# Substitutions in a minibinder against ribosomal protein mL53

A phenylalanine in a loop, next to a proline, is the landmark of this site on large ribosomal subunit protein mL53 from Dothideomycetes. The rest of the site is a largely nonpolar surface of strands, helices and loops, dotted with arginines. The binder is an 82-residue helical miniprotein. Every structure and binding outcome described here comes from computation, and none from experiment.

Target sequence: MLTKYITTVTTSFSPFNPRSGKTARTFLAMLPPNARADGMTIDVKLLPRAQMNLPATLGLKFKDGKELKLDLEKLKIREIQNEVDRHSRTLKRKEDLTGN

Starting binder sequence: SLEELLREQLAFLAKLLSLNGDVYLAVYFAKRSKERADGRDYDGILALIAEVAAKASPESQKHLALFHREEKALIAKIRASQ

The predicted pose of the binder on its target:
């Protein structure tokens, strides 16, 4: 998953939900360990087990200002990776053509 | 299994500490939590969460407090099944 072009990660989920919680945990685990030090804004709202049925949400903002809102109730981790990489590859292509 | 779930949640909590900027605490927690889970030292796991919470950033303290409550409940279920 190409994370270089992501500037903001915003998510609200319960890590105790066996489905959407696993997807959200897996996504966050794919972020580089120095992401915040490299300027990525990461905002995680964790819901307790009592609220685990509330909708799990994932919002992404890219360097070009594009925003994705991904439904963690409907999308699996592979589908999320595909959505991220589709836009990240577009930005990489633009960067390669302009030299950054 | 409930024990696998516990280990997954502890591993995620370590990652969350790292993402929040508590990098040294994250490494410490990942190592100690795995050791205590391997030894089925459940009271030690809860003590570790509290110990790390006392040293963590404010954002991590919120997450650690939530996990302390929820892991205590999960550990109670594990003990009841043994």

The starting design meets the target with helices 1 and 4. Helix 1 supplies Q9, F12, K15, L19 and N20, helix 4 supplies H63, L66, F67 and E70, and both reach the target's loop phenylalanine, F16. Each trial makes substitutions in the best design so far, initially the starting binder, and is compared with that design.

## Trial 1: K15->Y and E70->F

The predicted affinity of the variant with K15->Y and E70->F drops sharply. In the starting design, K15 lies against target A29 and hydrogen-bonds to the backbone of target L31. E70 rests on target F16 and holds target R49 through a salt bridge and a backbone hydrogen bond. Aromatic rings probably cannot reproduce these polar interactions, but the variant has no reliable bound model, and neither substitution can be singled out. Both are dropped.

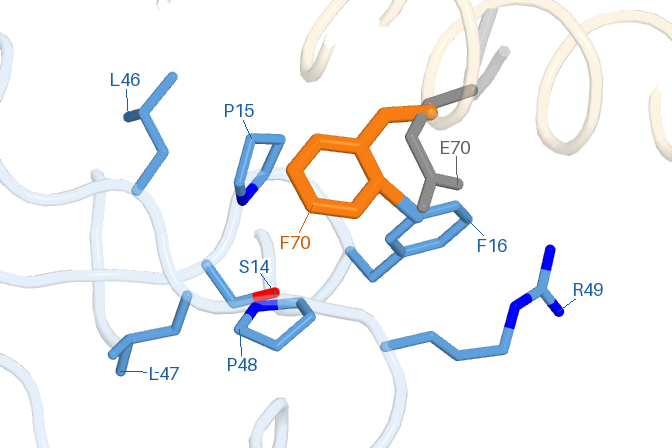
E70->F near target F16, P48 and R49, with the old side chain in gray, the new one in orange and target residues in blue. Only one of the repeated predictions is pictured each time, with dashes for its possible hydrogen bonds; the description keeps to bonds found in a majority of the models.

## Trial 2: N20->W and F67->S

Adding N20->W and F67->S to the binder is expected to make binding much weaker. N20 hydrogen-bonds to target R36, while F67 covers target P15 and F16. The pair puts bulk at a polar contact and removes it from a nonpolar one, and either change could explain why the binder can no longer be placed with confidence. Neither is kept.

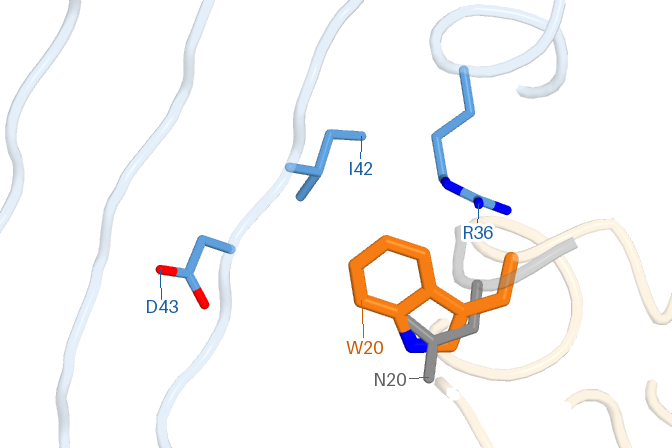
N20->W beside target R36, I42 and D43.

## Trial 3: F12->Q

If F12->Q is engineered into this binder, the target is predicted to find it a far looser partner. F12, on helix 1, sits among target F13, P15, R25 and L28. No dependable complex emerges with glutamine, which is probably too polar and flexible to stand in for a ring in this mostly hydrophobic pocket. F12 stays.

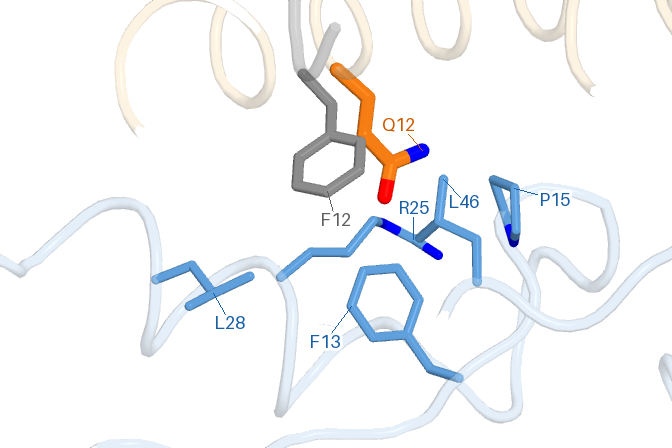
F12->Q among target F13, P15, R25, L28 and L46.

## Trial 4: L16->P

The L16->P variant's computed affinity falls steeply. Binder L16 only grazes target V44 and L46, so lost contact hardly explains why the binding mode becomes uncertain. Proline lacks the amide hydrogen that helical hydrogen bonding requires, and it likely distorts helix 1. The leucine is retained.

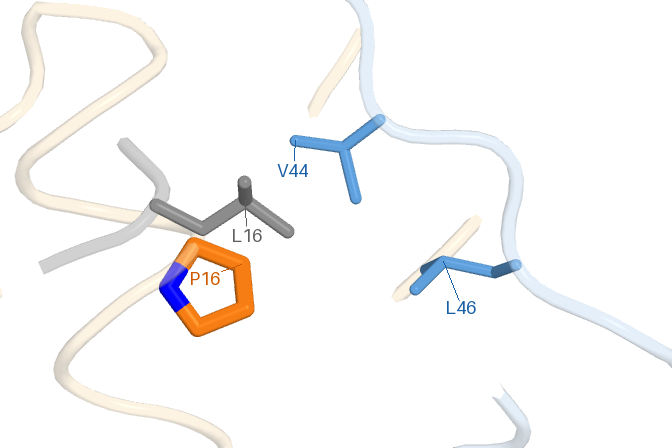
L16->P near target V44 and L46.

## Trial 5: Q9->F and E70->D

Adding Q9->F and E70->D is predicted to weaken binding greatly. Both original side chains lie against target F16, and E70 also pairs with target R49. Aspartate keeps the charge but may fall short of the arginine, while phenylalanine may crowd the loop. The modelled complex is too uncertain to distinguish these possibilities, and the pair is set aside.

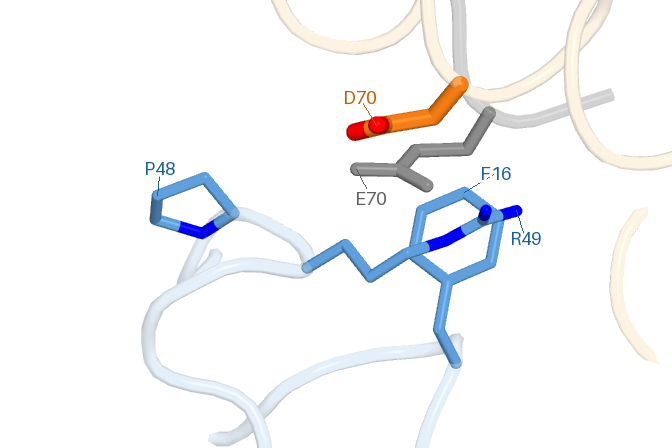
E70->D beside target F16, P48 and R49.

## Trial 6: L66->V

With L66->V, the target is expected to find the binder an essentially unchanged partner. L66, on helix 4, touches target F16, L46 and P48, whereas the shorter valine makes no lasting contact. Elsewhere, binder L19 gains packing against target L31 and I42, which may compensate, although binder E59 comes near the like-charged target D43. The starting design remains the best design so far.

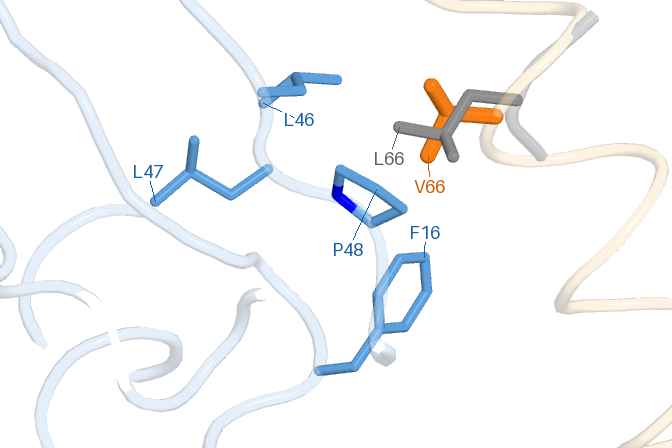
L66->V facing target F16, L46, L47 and P48.

## Trial 7: F67->V

The F67->V variant's predicted affinity decreases. Where the ring covers target P15 and F16, valine only brushes target P15 and L46. Binder F12 also loses contact with target L28, while binder H63 gains a hydrogen bond to the backbone of target V44. Valine seems too small to bury this part of the loop, and F67 is kept.

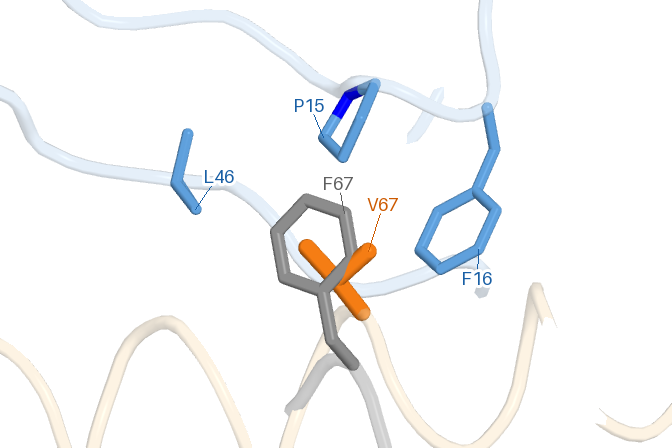
F67->V beside target P15, F16 and L46.

## Trial 8: L66->F

Adding L66->F is expected to make binding much tighter. Phenylalanine keeps the leucine's contacts with target F16, L46 and P48 and extends to target P15 and L47. Binder Q9 now lies against target P15 and hydrogen-bonds to its backbone, and binder F67 reaches target L46. The larger ring appears to fill the space between loop and strand well enough to outweigh the loss of the salt bridge from binder E70 to target R49. This variant becomes the best design so far.

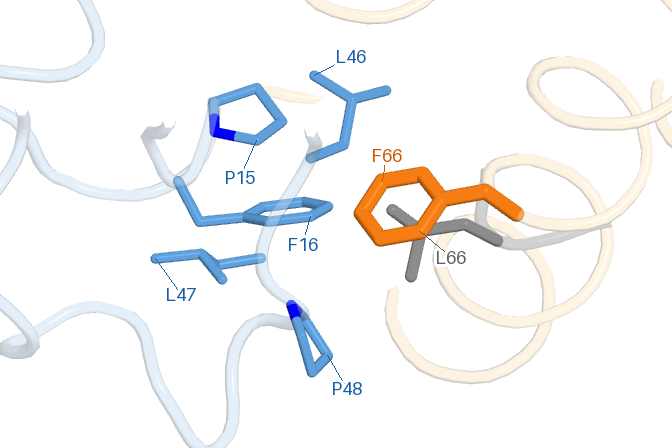
L66->F among target P15, F16, L46, L47 and P48.

## Trial 9: L19->V and N20->K

If L19->V and N20->K are built in, the target is predicted to find the binder a much looser partner. L19 touches target L28, and both its backbone and N20 hydrogen-bond to target R36. Lysine could repel that arginine, while valine is shorter than leucine and less suited to a helix. No trustworthy bound structure results, the two effects cannot be separated, and both substitutions are discarded.

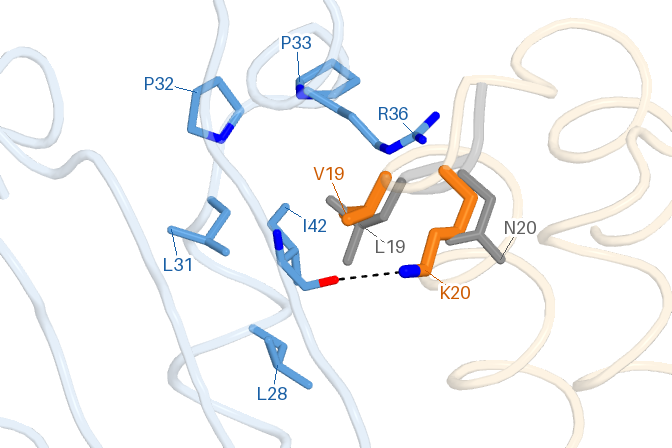
L19->V and N20->K near target L28, L31, R36 and I42.

## Trial 10: E70->L

The E70->L variant's modelled affinity is far lower. In the best design so far, E70 rests on target F16 and P48 and hydrogen-bonds to the backbone of target R49. Leucine lies against target P15 and F16 instead, while binder Q9 loses target F16 and binder F12 loses target P15. A purely nonpolar side chain apparently gives up a useful anchor and disturbs the packing of helix 1. E70 stays.

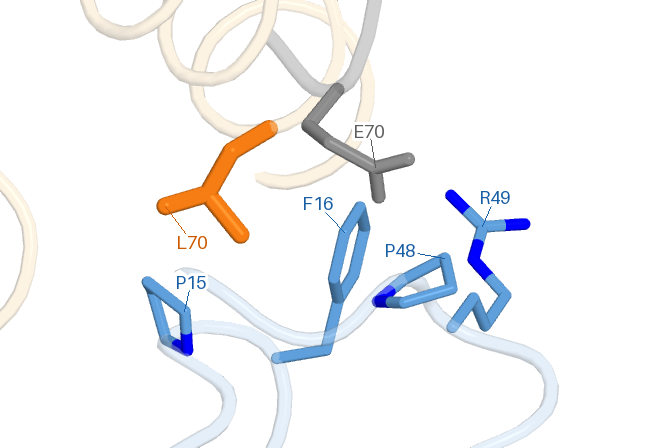
E70->L beside target P15, F16, P48 and R49.

## Trial 11: F12->Y

Adding F12->Y is predicted to make binding far weaker. Tyrosine adds just a hydroxyl to the ring that sits among target F13, P15, R25 and L28, yet the binder no longer docks convincingly. Together with F12->Q, this suggests a pocket that tolerates polar groups poorly. The substitution is not carried forward.

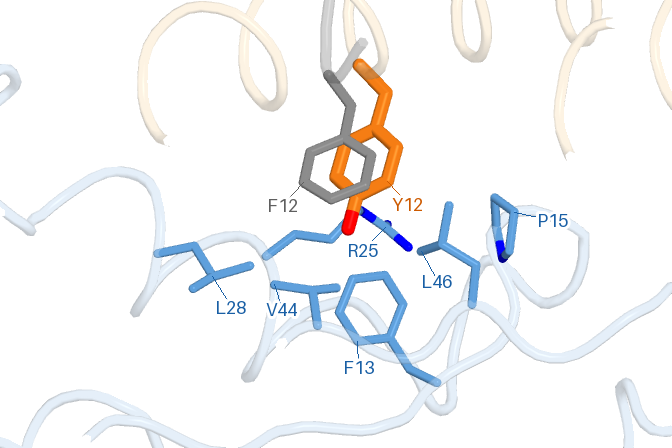
F12->Y among target F13, P15, R25, L28, V44 and L46.

## Trial 12: E70->P and L74->Q

With E70->P and L74->Q, the binder is expected to be a far looser partner. Proline still touches target F16 but gives up target P48 and the hydrogen bond to the target R49 backbone, and it may bend helix 4. Q74 loses the leucine's glancing contact with that arginine. On helix 1, Q9 leaves target P15 and F16, and E8 loses a salt bridge to target R25. Proline is the likelier cause on chemical grounds, but it is not tested alone. Neither substitution is kept.

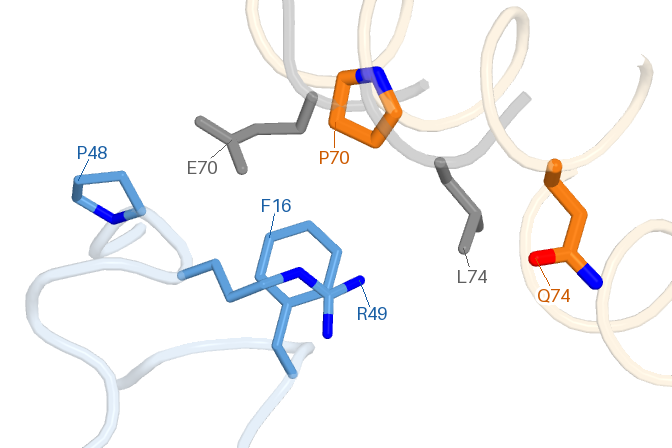
E70->P and L74->Q near target F16, P48 and R49.

## Trial 13: K77->E

The K77->E variant's predicted affinity increases. K77, on helix 4, holds a positive charge close to target R49, and glutamate replaces that repulsion with a salt bridge. Binder L19 also gains contact with target I42, while binder K15 leaves target A29. The better match of charges is the likely reason for the gain, and K77->E joins L66->F in the best design so far.

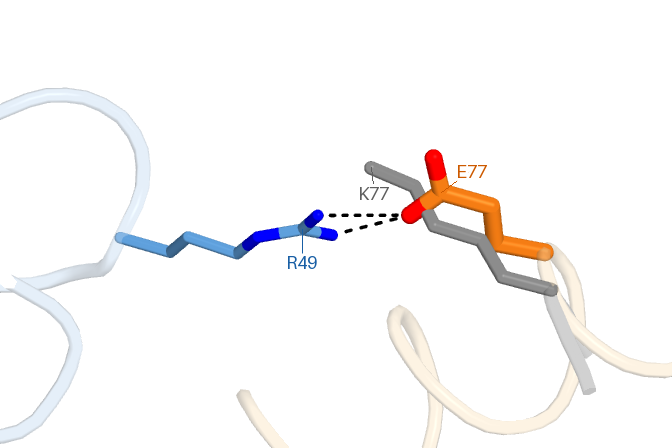
K77->E beside target R49.

## Trial 14: K15->Q

Adding K15->Q is expected to make little difference to binding. K15 has no persistent target contact in this background, whereas glutamine hydrogen-bonds to the backbone of target R25 and touches target A29. Binder F12 also reaches target L46, and binder H63 bonds to the target V44 backbone. The contacts do not explain why the outcome is flat, and the best design so far is unchanged.

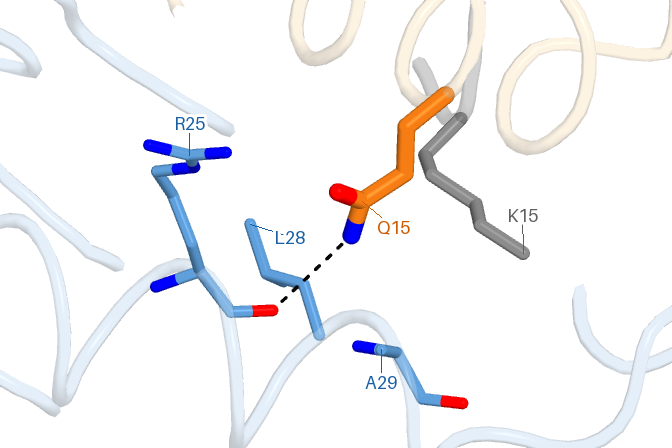
K15->Q near target R25, L28 and A29.

## Trial 15: Q9->I

If Q9->I is engineered in, the target is predicted to find the binder much the same partner. Isoleucine keeps the packing against target P15 and F16 but cannot hydrogen-bond to the proline's backbone. Other contacts trade off: binder K15 and F67 gain target A29 and F16 respectively, while binder L19 and F66 lose target I42 and P15. The hydrogen bond thus seems dispensable, though with nothing gained, Q9 stays.

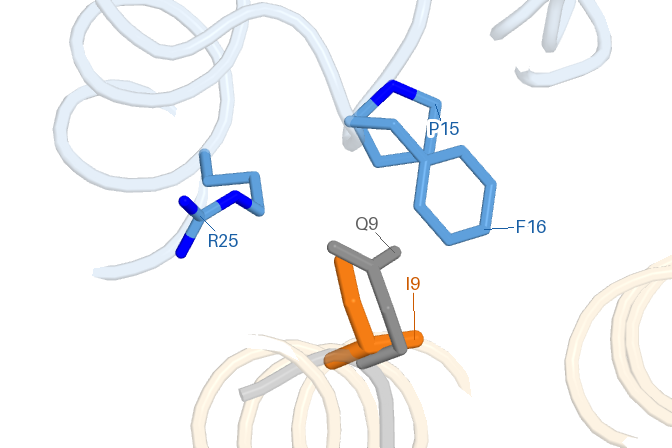
Q9->I beside target P15, F16 and R25.

## Trial 16: K15->Q and E71->L

The computed affinity of the variant with K15->Q and E71->L increases. Neither original residue holds the target steadily. Q15 again bonds to the target R25 backbone, and L71, on helix 4, lightly touches target F16. As in trial 14, binder F12 gains target L46 and binder H63 bonds to the target V44 backbone; binder E59 also nears the like-charged target D43.

Because K15->Q alone is neutral, the gain appears to need E71->L, by itself or in combination. A nonpolar neighbour may suit target F16 better than a carboxylate, although so light a contact is an incomplete explanation. Both substitutions enter the best design so far.

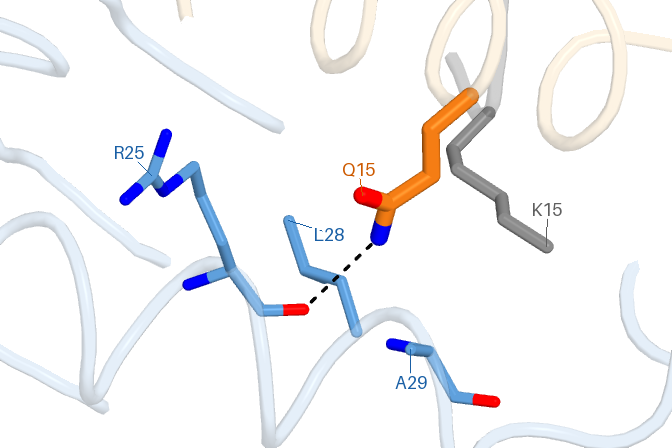
K15->Q with target R25, L28 and A29.

## Trial 17: Y24->G

Adding Y24->G is predicted to leave binding about the same. The position is on helix 2, and neither residue there makes a stable target contact, which probably explains why losing a whole ring matters so little. Y24 is retained.

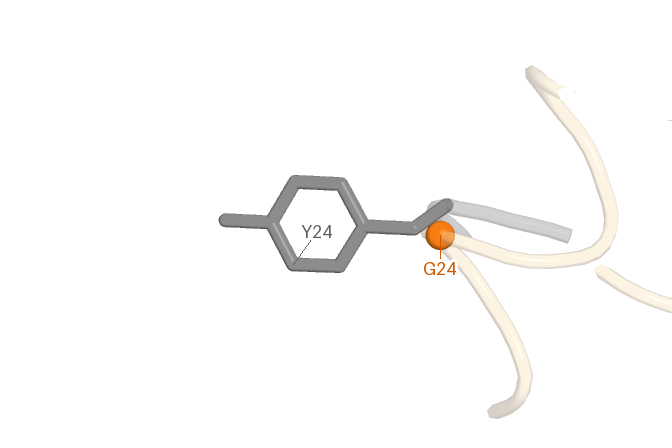
Y24->G, with no target residue near enough to be drawn.

## Trial 18: Q9->Y

With Q9->Y, the target is expected to find the binder a much looser partner. Tyrosine still lies against target P15 and F16 but loses the backbone hydrogen bond. Binder L5 comes away from target F16, although binder E8 gains a salt bridge to target R25. Since isoleucine gives up the same hydrogen bond at no clear cost, the bulk of the ring is the more plausible problem. Q9 is kept.

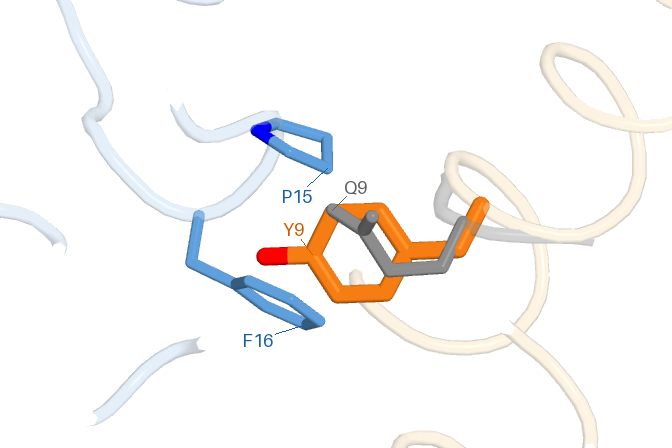
Q9->Y beside target P15 and F16.

## Trial 19: E77->Q

The E77->Q variant's predicted affinity is roughly maintained. A hydrogen bond to target R49 replaces the salt bridge. This suggests that the gain in trial 13 comes from exchanging a repelling lysine for a compatible polar partner, with the negative charge optional. E77 stays.

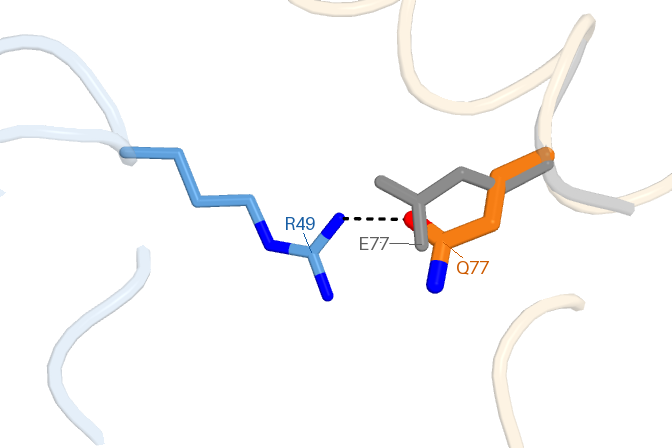
E77->Q beside target R49.

## The overall best design

The design from trial 16 ranks highest. It carries K15->Q, L66->F, E71->L and K77->E, its interface is modelled with confidence, and it is predicted to bind far better than the starting design.

Final binder sequence: SLEELLREQLAFLAQLLSLNGDVYLAVYFAKRSKERADGRDYDGILALIAEVAAKASPESQKHLAFFHRELKALIAEIRASQ

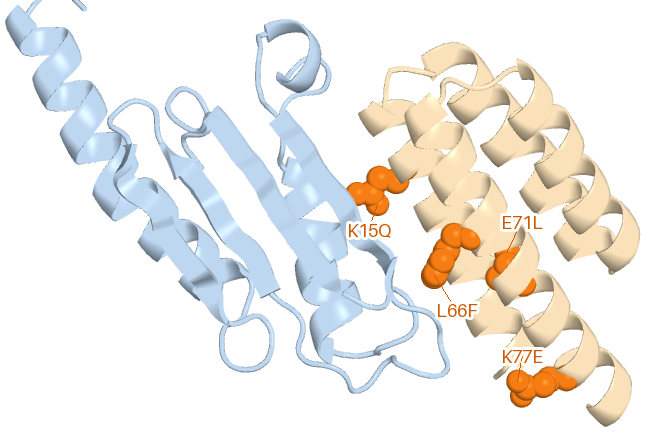
The whole final complex, with the target in pale blue, the binder in pale orange and the side chains that differ from the start as orange spheres.

## What this target wants from a binder

The predictions favor a core of phenylalanines at binder positions 12, 66 and 67, gathered around target P15 and L46. F12 occupies the pocket by target F13, R25 and L28, while F66 stretches from target F16 to P48. Beside the target's loop, a medium-sized glutamine or isoleucine suits position 9, and leucine at 71 is favored in combination with glutamine at 15.

Around this core, the predictions favor polar partners for the target's arginines: glutamate at 70 for the backbone of target R49, and glutamate or glutamine at 77 for the same residue. Binder N20, which bonds to target R36, and its neighbour L19 look worth keeping, though both are only changed in pairs of substitutions.

The predictions argue against polar groups at binder position 12, tyrosine at 9, a small side chain at 67, leucine at 70, a positive charge next to target R49, and proline within either contacting helix.